The starting design was an 88-residue helical minibinder set against a region of a DNA polymerase beta domain protein from Fusobacteriaceae. Nothing was measured in a lab: every structure and outcome here was predicted by computer.

Target sequence: MINLRKINLLRDKLQILYNAERVYVFGSYAWGEPTEDSDLDILVISNKFKELSLGKRIAKATDILFDLDFPVDLVVETSEEFNLSKNTRGSLESYVDSKGVVLHG

Starting binder sequence: QAEERAELLERLDAELDVLRRRAGAGEELTERQRDAFERRFAKYARRIARYIDEDDLENLRRRAEELARLLGGRSSRILRVVEELARQ

Backbone model:
Amino acid sequence: MINLRKINLLRDKLQILYNAERVYVFGSYAWGEPTEDSDLDILVISNKFKELSLGKRIAKATDILFDLDFPVDLVVETSEEFNLSKNTRGSLESYVDSKGVVLHG
Amino acid sequence: QAEERAELLERLDAELDVLRRRAGAGEELTERQRDAFERRFAKYARRIARYIDEDDLENLRRRAEELARLLGGRSSRILRVVEELARQ
Repeated sequence: MINLRKINLLRDKLQILYNAERVYVFGSYAWGEPTEDSDLDILVISNKFKELSLGKRIAKATDILFDLDFPVDLVVETSEEFNLSKNTRGSLESYVDSKGVVLHG
Repeated sequence: QAEERAELLERLDAELDVLRRRAGAGEELTERQRDAFERRFAKYARRIARYIDEDDLENLRRRAEELARLLGGRSSRILRVVEELARQ
């Protein structure tokens, strides 16, 4: 159901909204076998809204997410947050750094 | 844990704001867009449930009722999920 064309269109919208340093796909679409019920897992690295709480940073994308006809799970981190967390063994960020699919950056 | 709960509620409130604005403008979600949103809501609600107390549950129910009305008025997956959590 979710094809590369839809993923690339989403990538474009997110990179513009967040002025993103990097956009990754992670989870089953990156290193597993997605099913019809699988979320597309996206991590955005951006400093644009760093003063906002994590929920409010993600909330900036709400209109984009409502326009989609497929489920997306979005994570937004600053460069510092990502770089610190990726050094923790077993963290999401370490897996994204080593196995994630780079869509932008 | 209070930070994770707050994050999920902020995301839910942002979705309510968008739905209210779109409803006021006469815009409707397609069936696929509605399904995608309902899946997100169910995920948020189940994650919040680990931290929910009586006041949070009532607040979540009120949000779910408004979301269901904005999405087309039927008793939906959204309301069913909240009622199941309330029985815990």

The binder's first helix lay along a target helix, with Ala14 against the target's Ala59 and Val18 against its Thr62, Asp63 and Phe66. That phenylalanine was also surrounded by the binder's Glu15, Leu19, Leu29 and Phe37. Around this largely nonpolar center, arginines and a lysine from the first two binder helices paired with target aspartates.

Each candidate carried several binder substitutions and was compared with the baseline, meaning the best design up to that point.

The first candidate combined Arg32His and Gln33Glu, and was predicted to destabilize the complex severely. Both original side chains, on the second helix, had rested against the target's Asp69, and Gln33 had hydrogen-bonded to the backbone of its Asp67. Removing a positive charge and adding a negative one probably suited this acidic stretch poorly. No reliable bound arrangement emerged.

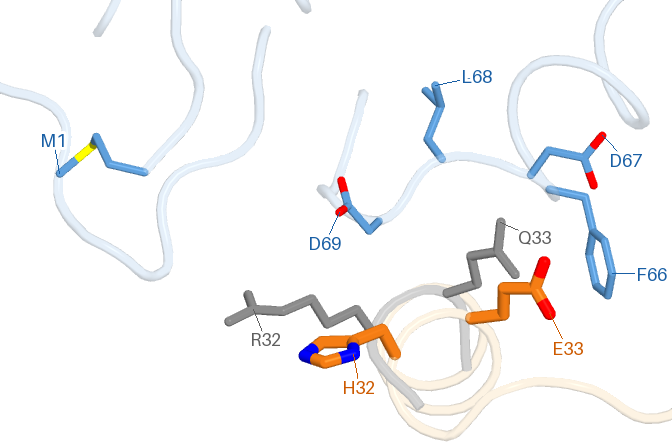
Arg32His and Gln33Glu near the target's Asp67 and Asp69, with old side chains in gray, new ones in orange and target residues in blue. The close-ups each come from a single predicted structure, whose polar contacts are dashed; the text follows the consensus of the predictions, so the two can differ.

With Arg11Thr and Val18Trp, both on the first helix, computed binding went down sharply. Arg11 had touched the target's Ile58 and formed a salt bridge with its Asp73, which a short, neutral threonine could not reproduce. Tryptophan may also have been too bulky for valine's place, though the complex was too uncertain to show this.

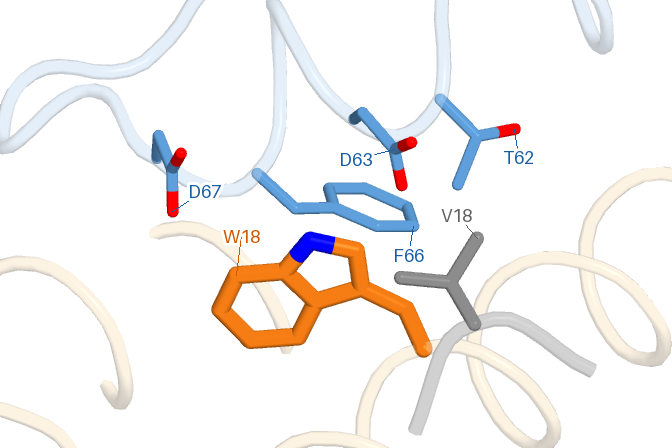
Val18Trp beside the target's Thr62, Asp63 and Phe66.

Glu15Leu with Arg32Asp gave a predicted loss. Where Glu15 had leaned on the target's Thr62 and Phe66, leucine only grazed the threonine. Asp32 put a negative charge close to the target's Asp69, a plausible source of repulsion. A few contacts formed elsewhere, but the binder's Ala36 came away from the target's Phe70.

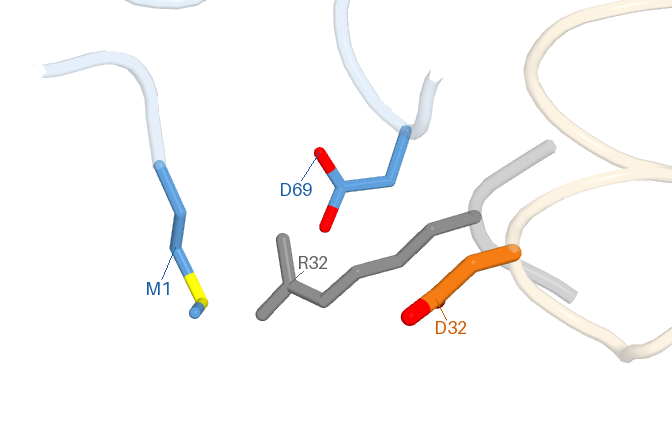
Arg32Asp next to the target's Met1 and Asp69.

Glu10Asp, Glu15Met and Arg40Met together were predicted to stabilize the complex. On the first helix, the shorter Asp10 kept a hydrogen bond to the target's Ser53 and added a salt bridge to its Lys56, while Met15 merely brushed its Thr62. On the second helix, Arg40 had lain against the target's Leu65, whereas Met40 settled on its Pro71, Val72 and Asp73.

Either the new charge pair or the fit of a flexible, nonpolar side chain along that strand could explain the gain. All three substitutions were carried into the new baseline.

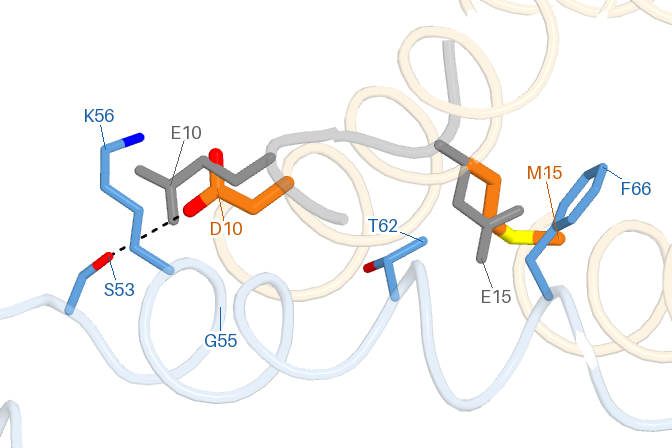
Glu10Asp and Glu15Met with the target's Ser53, Lys56, Thr62 and Phe66.

The combination of Arg11Asn, Val18Tyr and Arg22Lys brought a large predicted loss, and the binder could no longer be placed reliably. In the baseline, Arg11 had reached the target's Asp73 and the backbone of its Leu74, while Arg22 had paired with its Asp63 and Asp67. As in the second candidate, removing Arg11 coincided with a large ring at position 18, so lost charge pairing and crowding could not be told apart.

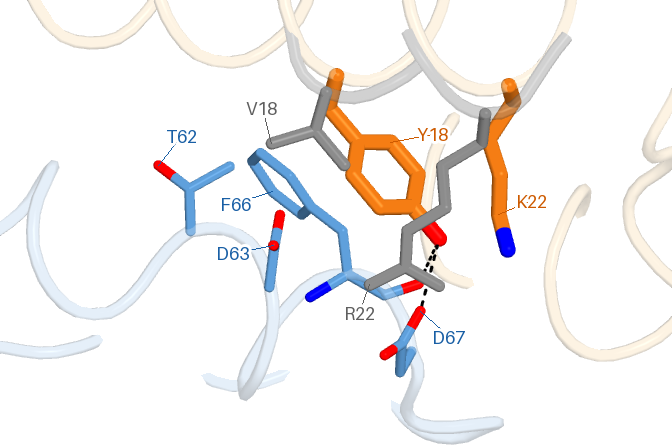
Val18Tyr and Arg22Lys facing the target's Asp63, Phe66 and Asp67.

Computed binding went down with Arg21Ala, Gln33Leu and Met40Gln. Alanine gave up a salt bridge to the target's Asp63, and leucine gave up a hydrogen bond to the backbone of its Asp67. The binder shifted, with Leu33 and Gln40 both meeting the target's Phe66 and position 40 leaving the strand. Extra company for the phenylalanine apparently did not make up for those losses.

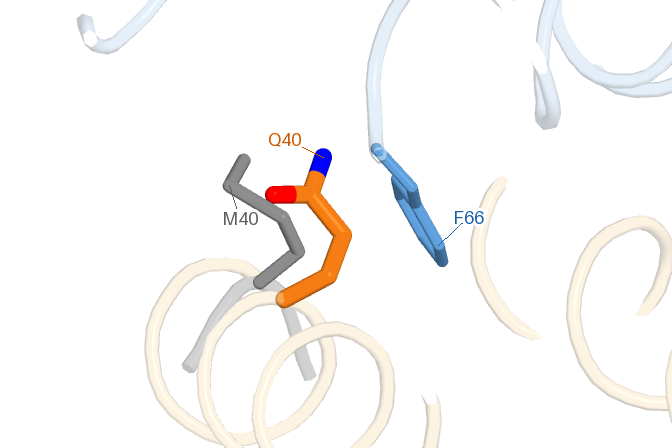
Met40Gln near the target's Phe66, with the old binder overlaid on the new pose.

Glu7Lys and Arg47Lys were predicted to be highly damaging, leaving no trustworthy complex. Glu7, early in the first helix, had touched the target's Leu54, Gly55 and Ile58. These begin a helix, where backbone amides generally favor a nearby negative charge over a positive one. Arg47, on the second helix, had paired with the target's Asp73, and lysine may have lacked the reach to do the same.

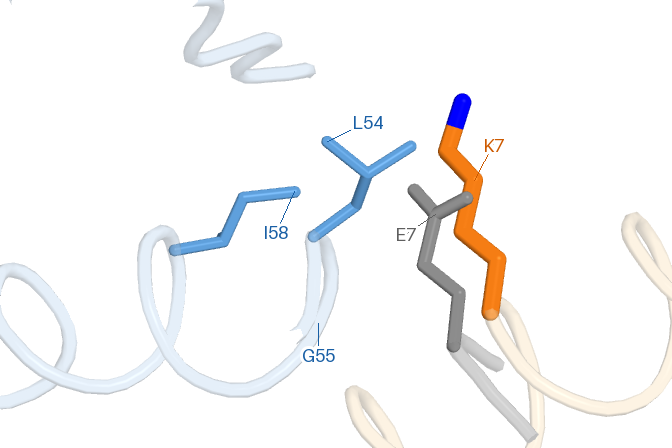
Glu7Lys beside the target's Leu54, Gly55 and Ile58.

Pairing Glu7Pro with Asp10Glu was predicted to destabilize the complex. Proline retained only a glancing contact with the target's Gly55, losing its neighbors Leu54 and Ile58. Glu10 still hydrogen-bonded to the target's Ser53, but exchanged the salt bridge with its Lys56 for a hydrogen bond to that residue's backbone. Either change could have loosened this end of the interface.

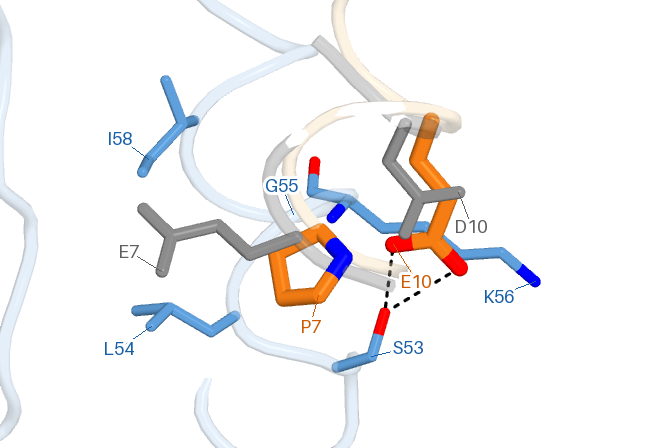
Glu7Pro and Asp10Glu near the target's Ser53, Gly55, Lys56 and Ile58.

For Arg21Leu, Tyr44His and Arg47Tyr, computed binding fell steeply, and the binder's position became uncertain. Arg21 had paired with the target's Asp63, while Tyr44 and Arg47 had converged on its Asp73 through a hydrogen bond and a salt bridge. Stripping two positive charges from a face that met so many aspartates was a likely cause.

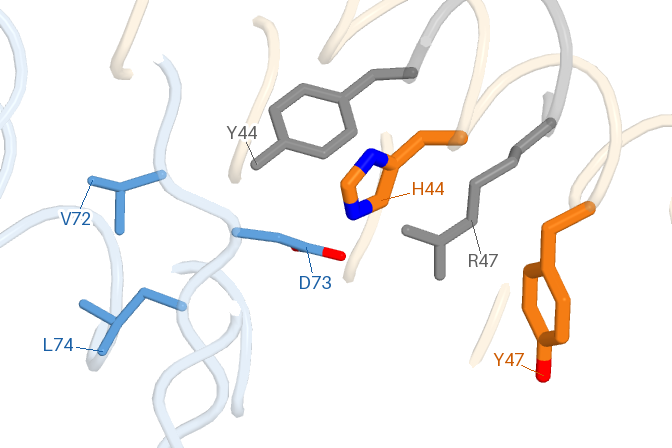
Tyr44His and Arg47Tyr by the target's Val72, Asp73 and Leu74.

Asp10Asn with Ala14Asn produced a heavy predicted loss, with no dependable structure to inspect. Asparagine resembles aspartate in shape but lacks the charge that had paired with the target's Lys56. Ala14 had fitted against the target's Ala59 and Thr62, where the two helices probably left little room for a larger, polar group.

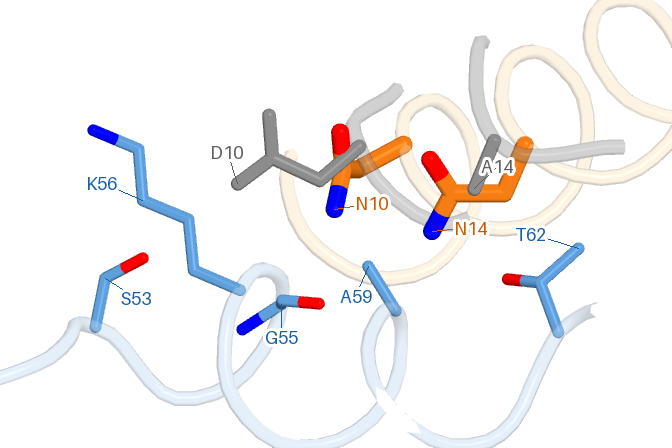
Asp10Asn and Ala14Asn opposite the target's Ser53, Lys56, Ala59 and Thr62.

A candidate carrying Asp10Glu, Val18Ala and Glu65Asp was predicted to be damaging. Glu10 again made backbone hydrogen bonds in place of the salt bridge to the target's Lys56. Ala18 still met the target's Phe66 but no longer reached its Thr62 or Asp63. Binder position 65, on the third helix, had no consistent contact with the target before or after.

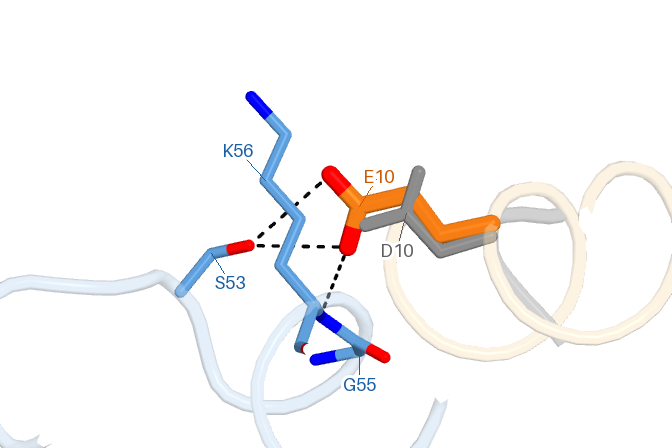
Asp10Glu with the target's Ser53, Gly55 and Lys56.

Ala14Gln and Gln33Met were predicted to destabilize the complex greatly, and its geometry could not be settled. Glutamine, like asparagine before it, may have overfilled the space by the target's Ala59 and Thr62. Methionine, meanwhile, had no side-chain amide to maintain the hydrogen bond from Gln33 to the backbone of the target's Asp67.

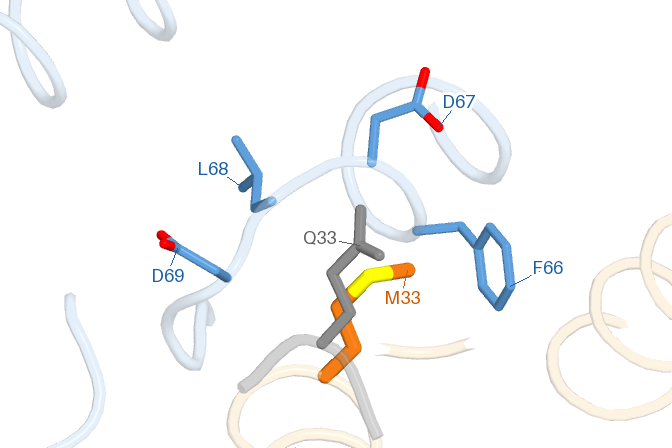
Gln33Met near the target's Phe66, Asp67 and Asp69.

Asp10Glu, Ala68Ser and Leu85Ile lowered computed binding. Binder positions 68 and 85, on the third and fourth helices, made no lasting target contact in either form. Glu10 once more lacked the salt bridge to the target's Lys56. Three losses sharing this substitution suggested that the shorter aspartate fitted better, although the change was never made alone.

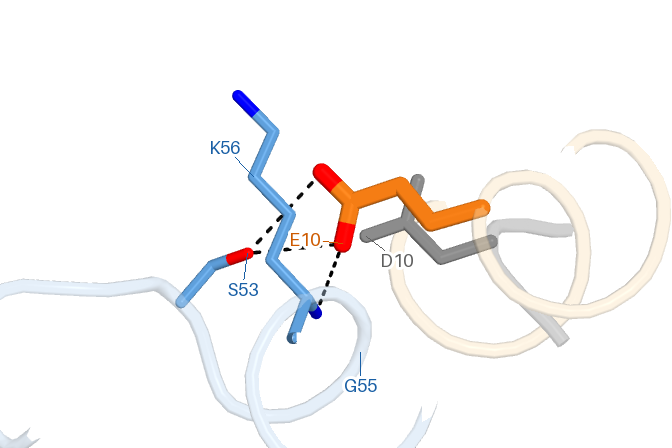
Asp10Glu alongside the target's Ser53, Gly55 and Lys56.

Val18Ala with Glu65Arg was predicted to be advantageous, and both entered the baseline. The contacts did not explain why: Ala18 kept only the target's Phe66 among valine's partners, and Arg65 formed no stable contact. Because Val18Ala had also appeared in a losing candidate, alanine was not clearly a benefit. The charge reversal at binder position 65 might have improved long-range attraction to the acidic surface.

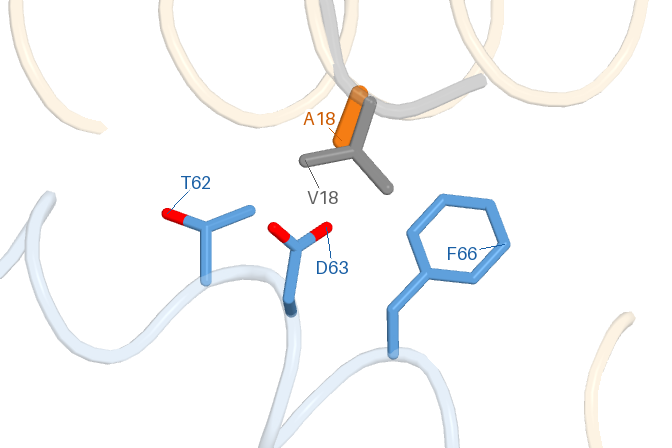
Val18Ala facing the target's Thr62, Asp63 and Phe66.

Arg39Lys, Tyr51Leu and Leu67Phe resulted in a predicted loss. On the second helix, Lys39 stayed against the target's Pro71 but replaced a salt bridge to its Asp37 with a backbone hydrogen bond. The binder's Arg22 also lost a hydrogen bond to the backbone of the target's Asp63. The other two substitutions lay outside the interface, though they could have affected the binder's own packing.

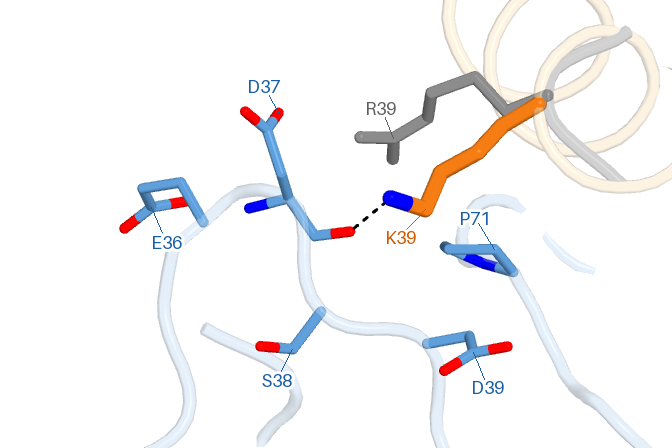
Arg39Lys beside the target's Glu36, Asp37 and Pro71.

With Ala18Val and Leu29Ile, computed binding went up, making this the new baseline. The restored valine regained the target's Thr62 and Asp63, and Ile29, in the loop between the first two helices, touched its Phe66 as leucine had. The binder's Gln33 now met that ring too.

There were apparent costs: the binder's Asp10, Arg22 and Gln33 lost hydrogen bonds, and its Glu27 approached the like-charged Asp67 of the target. Fuller packing around the phenylalanine may have outweighed them, but neither substitution could be credited alone.

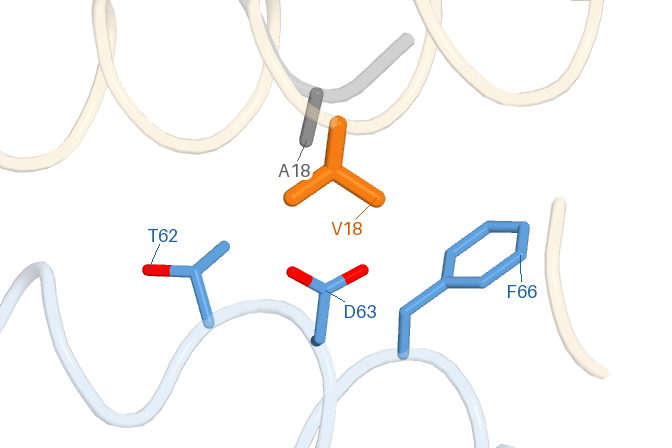
Ala18Val with the target's Thr62, Asp63 and Phe66.

Val18Asn together with Gln33Ile was predicted to be severely damaging, and no convincing placement was found. Asparagine put a polar amide where valine had covered the target's Thr62 and Phe66. Isoleucine did the reverse, putting a branched hydrocarbon where glutamine had lain between the target's Phe66 and Asp69. Either mismatch could have contributed, and the baseline stood.

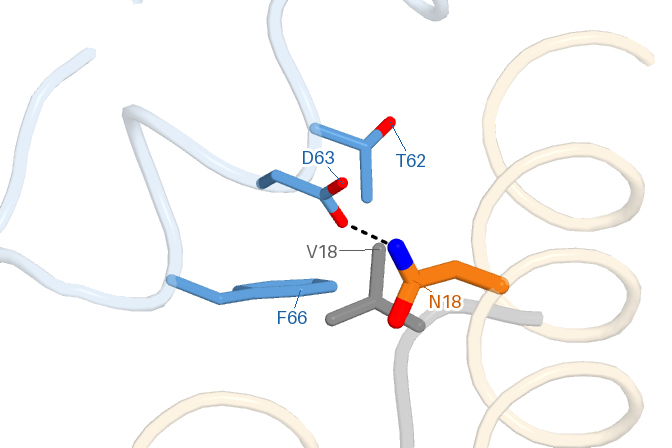
Val18Asn near the target's Thr62, Asp63 and Phe66.

The best design overall was therefore the one reached with Ala18Val and Leu29Ile. It differed from the start by Glu10Asp, Glu15Met, Leu29Ile, Arg40Met and Glu65Arg, which together gave a large predicted gain and a confidently modelled interface.

Final binder sequence: QAEERAELLDRLDAMLDVLRRRAGAGEEITERQRDAFERMFAKYARRIARYIDEDDLENLRRRARELARLLGGRSSRILRVVEELARQ

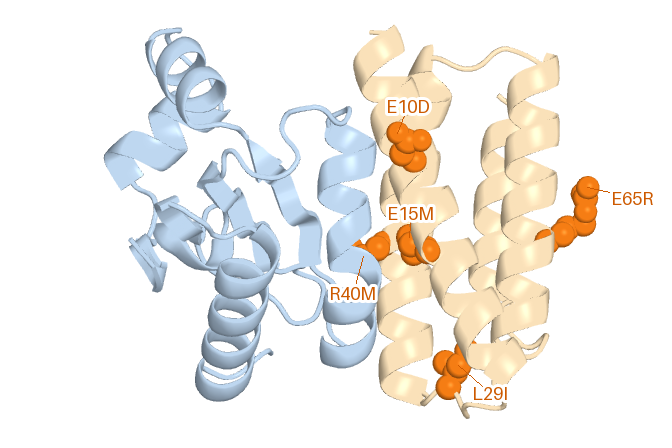
The whole final complex, with the target in pale blue, the binder in pale orange and side chains that differ from the start as orange spheres.

Against this target, the predictions favored a close-fitting nonpolar center. The binder's Val18, Leu19, Ile29 and Phe37 enclosed the target's Phe66, a small Ala14 sat where the helices met, and Met40 lay along the target's Pro71 to Asp73. Position 18 appeared to need a compact nonpolar side chain, with both valine and alanine occurring in improved designs.

Around that center, they favored positive charges facing the target's aspartates: the binder's Arg21 and Arg22 at Asp63, Arg22 also at Asp67, Arg32 at Asp69, Arg39 near Asp37, and Arg11, Lys43 and Arg47 at Asp73, helped by a hydrogen bond from Tyr44. The exception was the start of the target helix around Gly55 and Lys56, where the binder's acidic Glu7 and short Asp10 were preferred.

Since substitutions always came in groups, these preferences remained inferences. The patterns that went with predicted losses, and so seemed best avoided, were enlarging binder position 14, putting an aromatic or polar residue at 18, lengthening or neutralizing Asp10, replacing Glu7 or Gln33, and removing the arginines that faced the target's aspartates.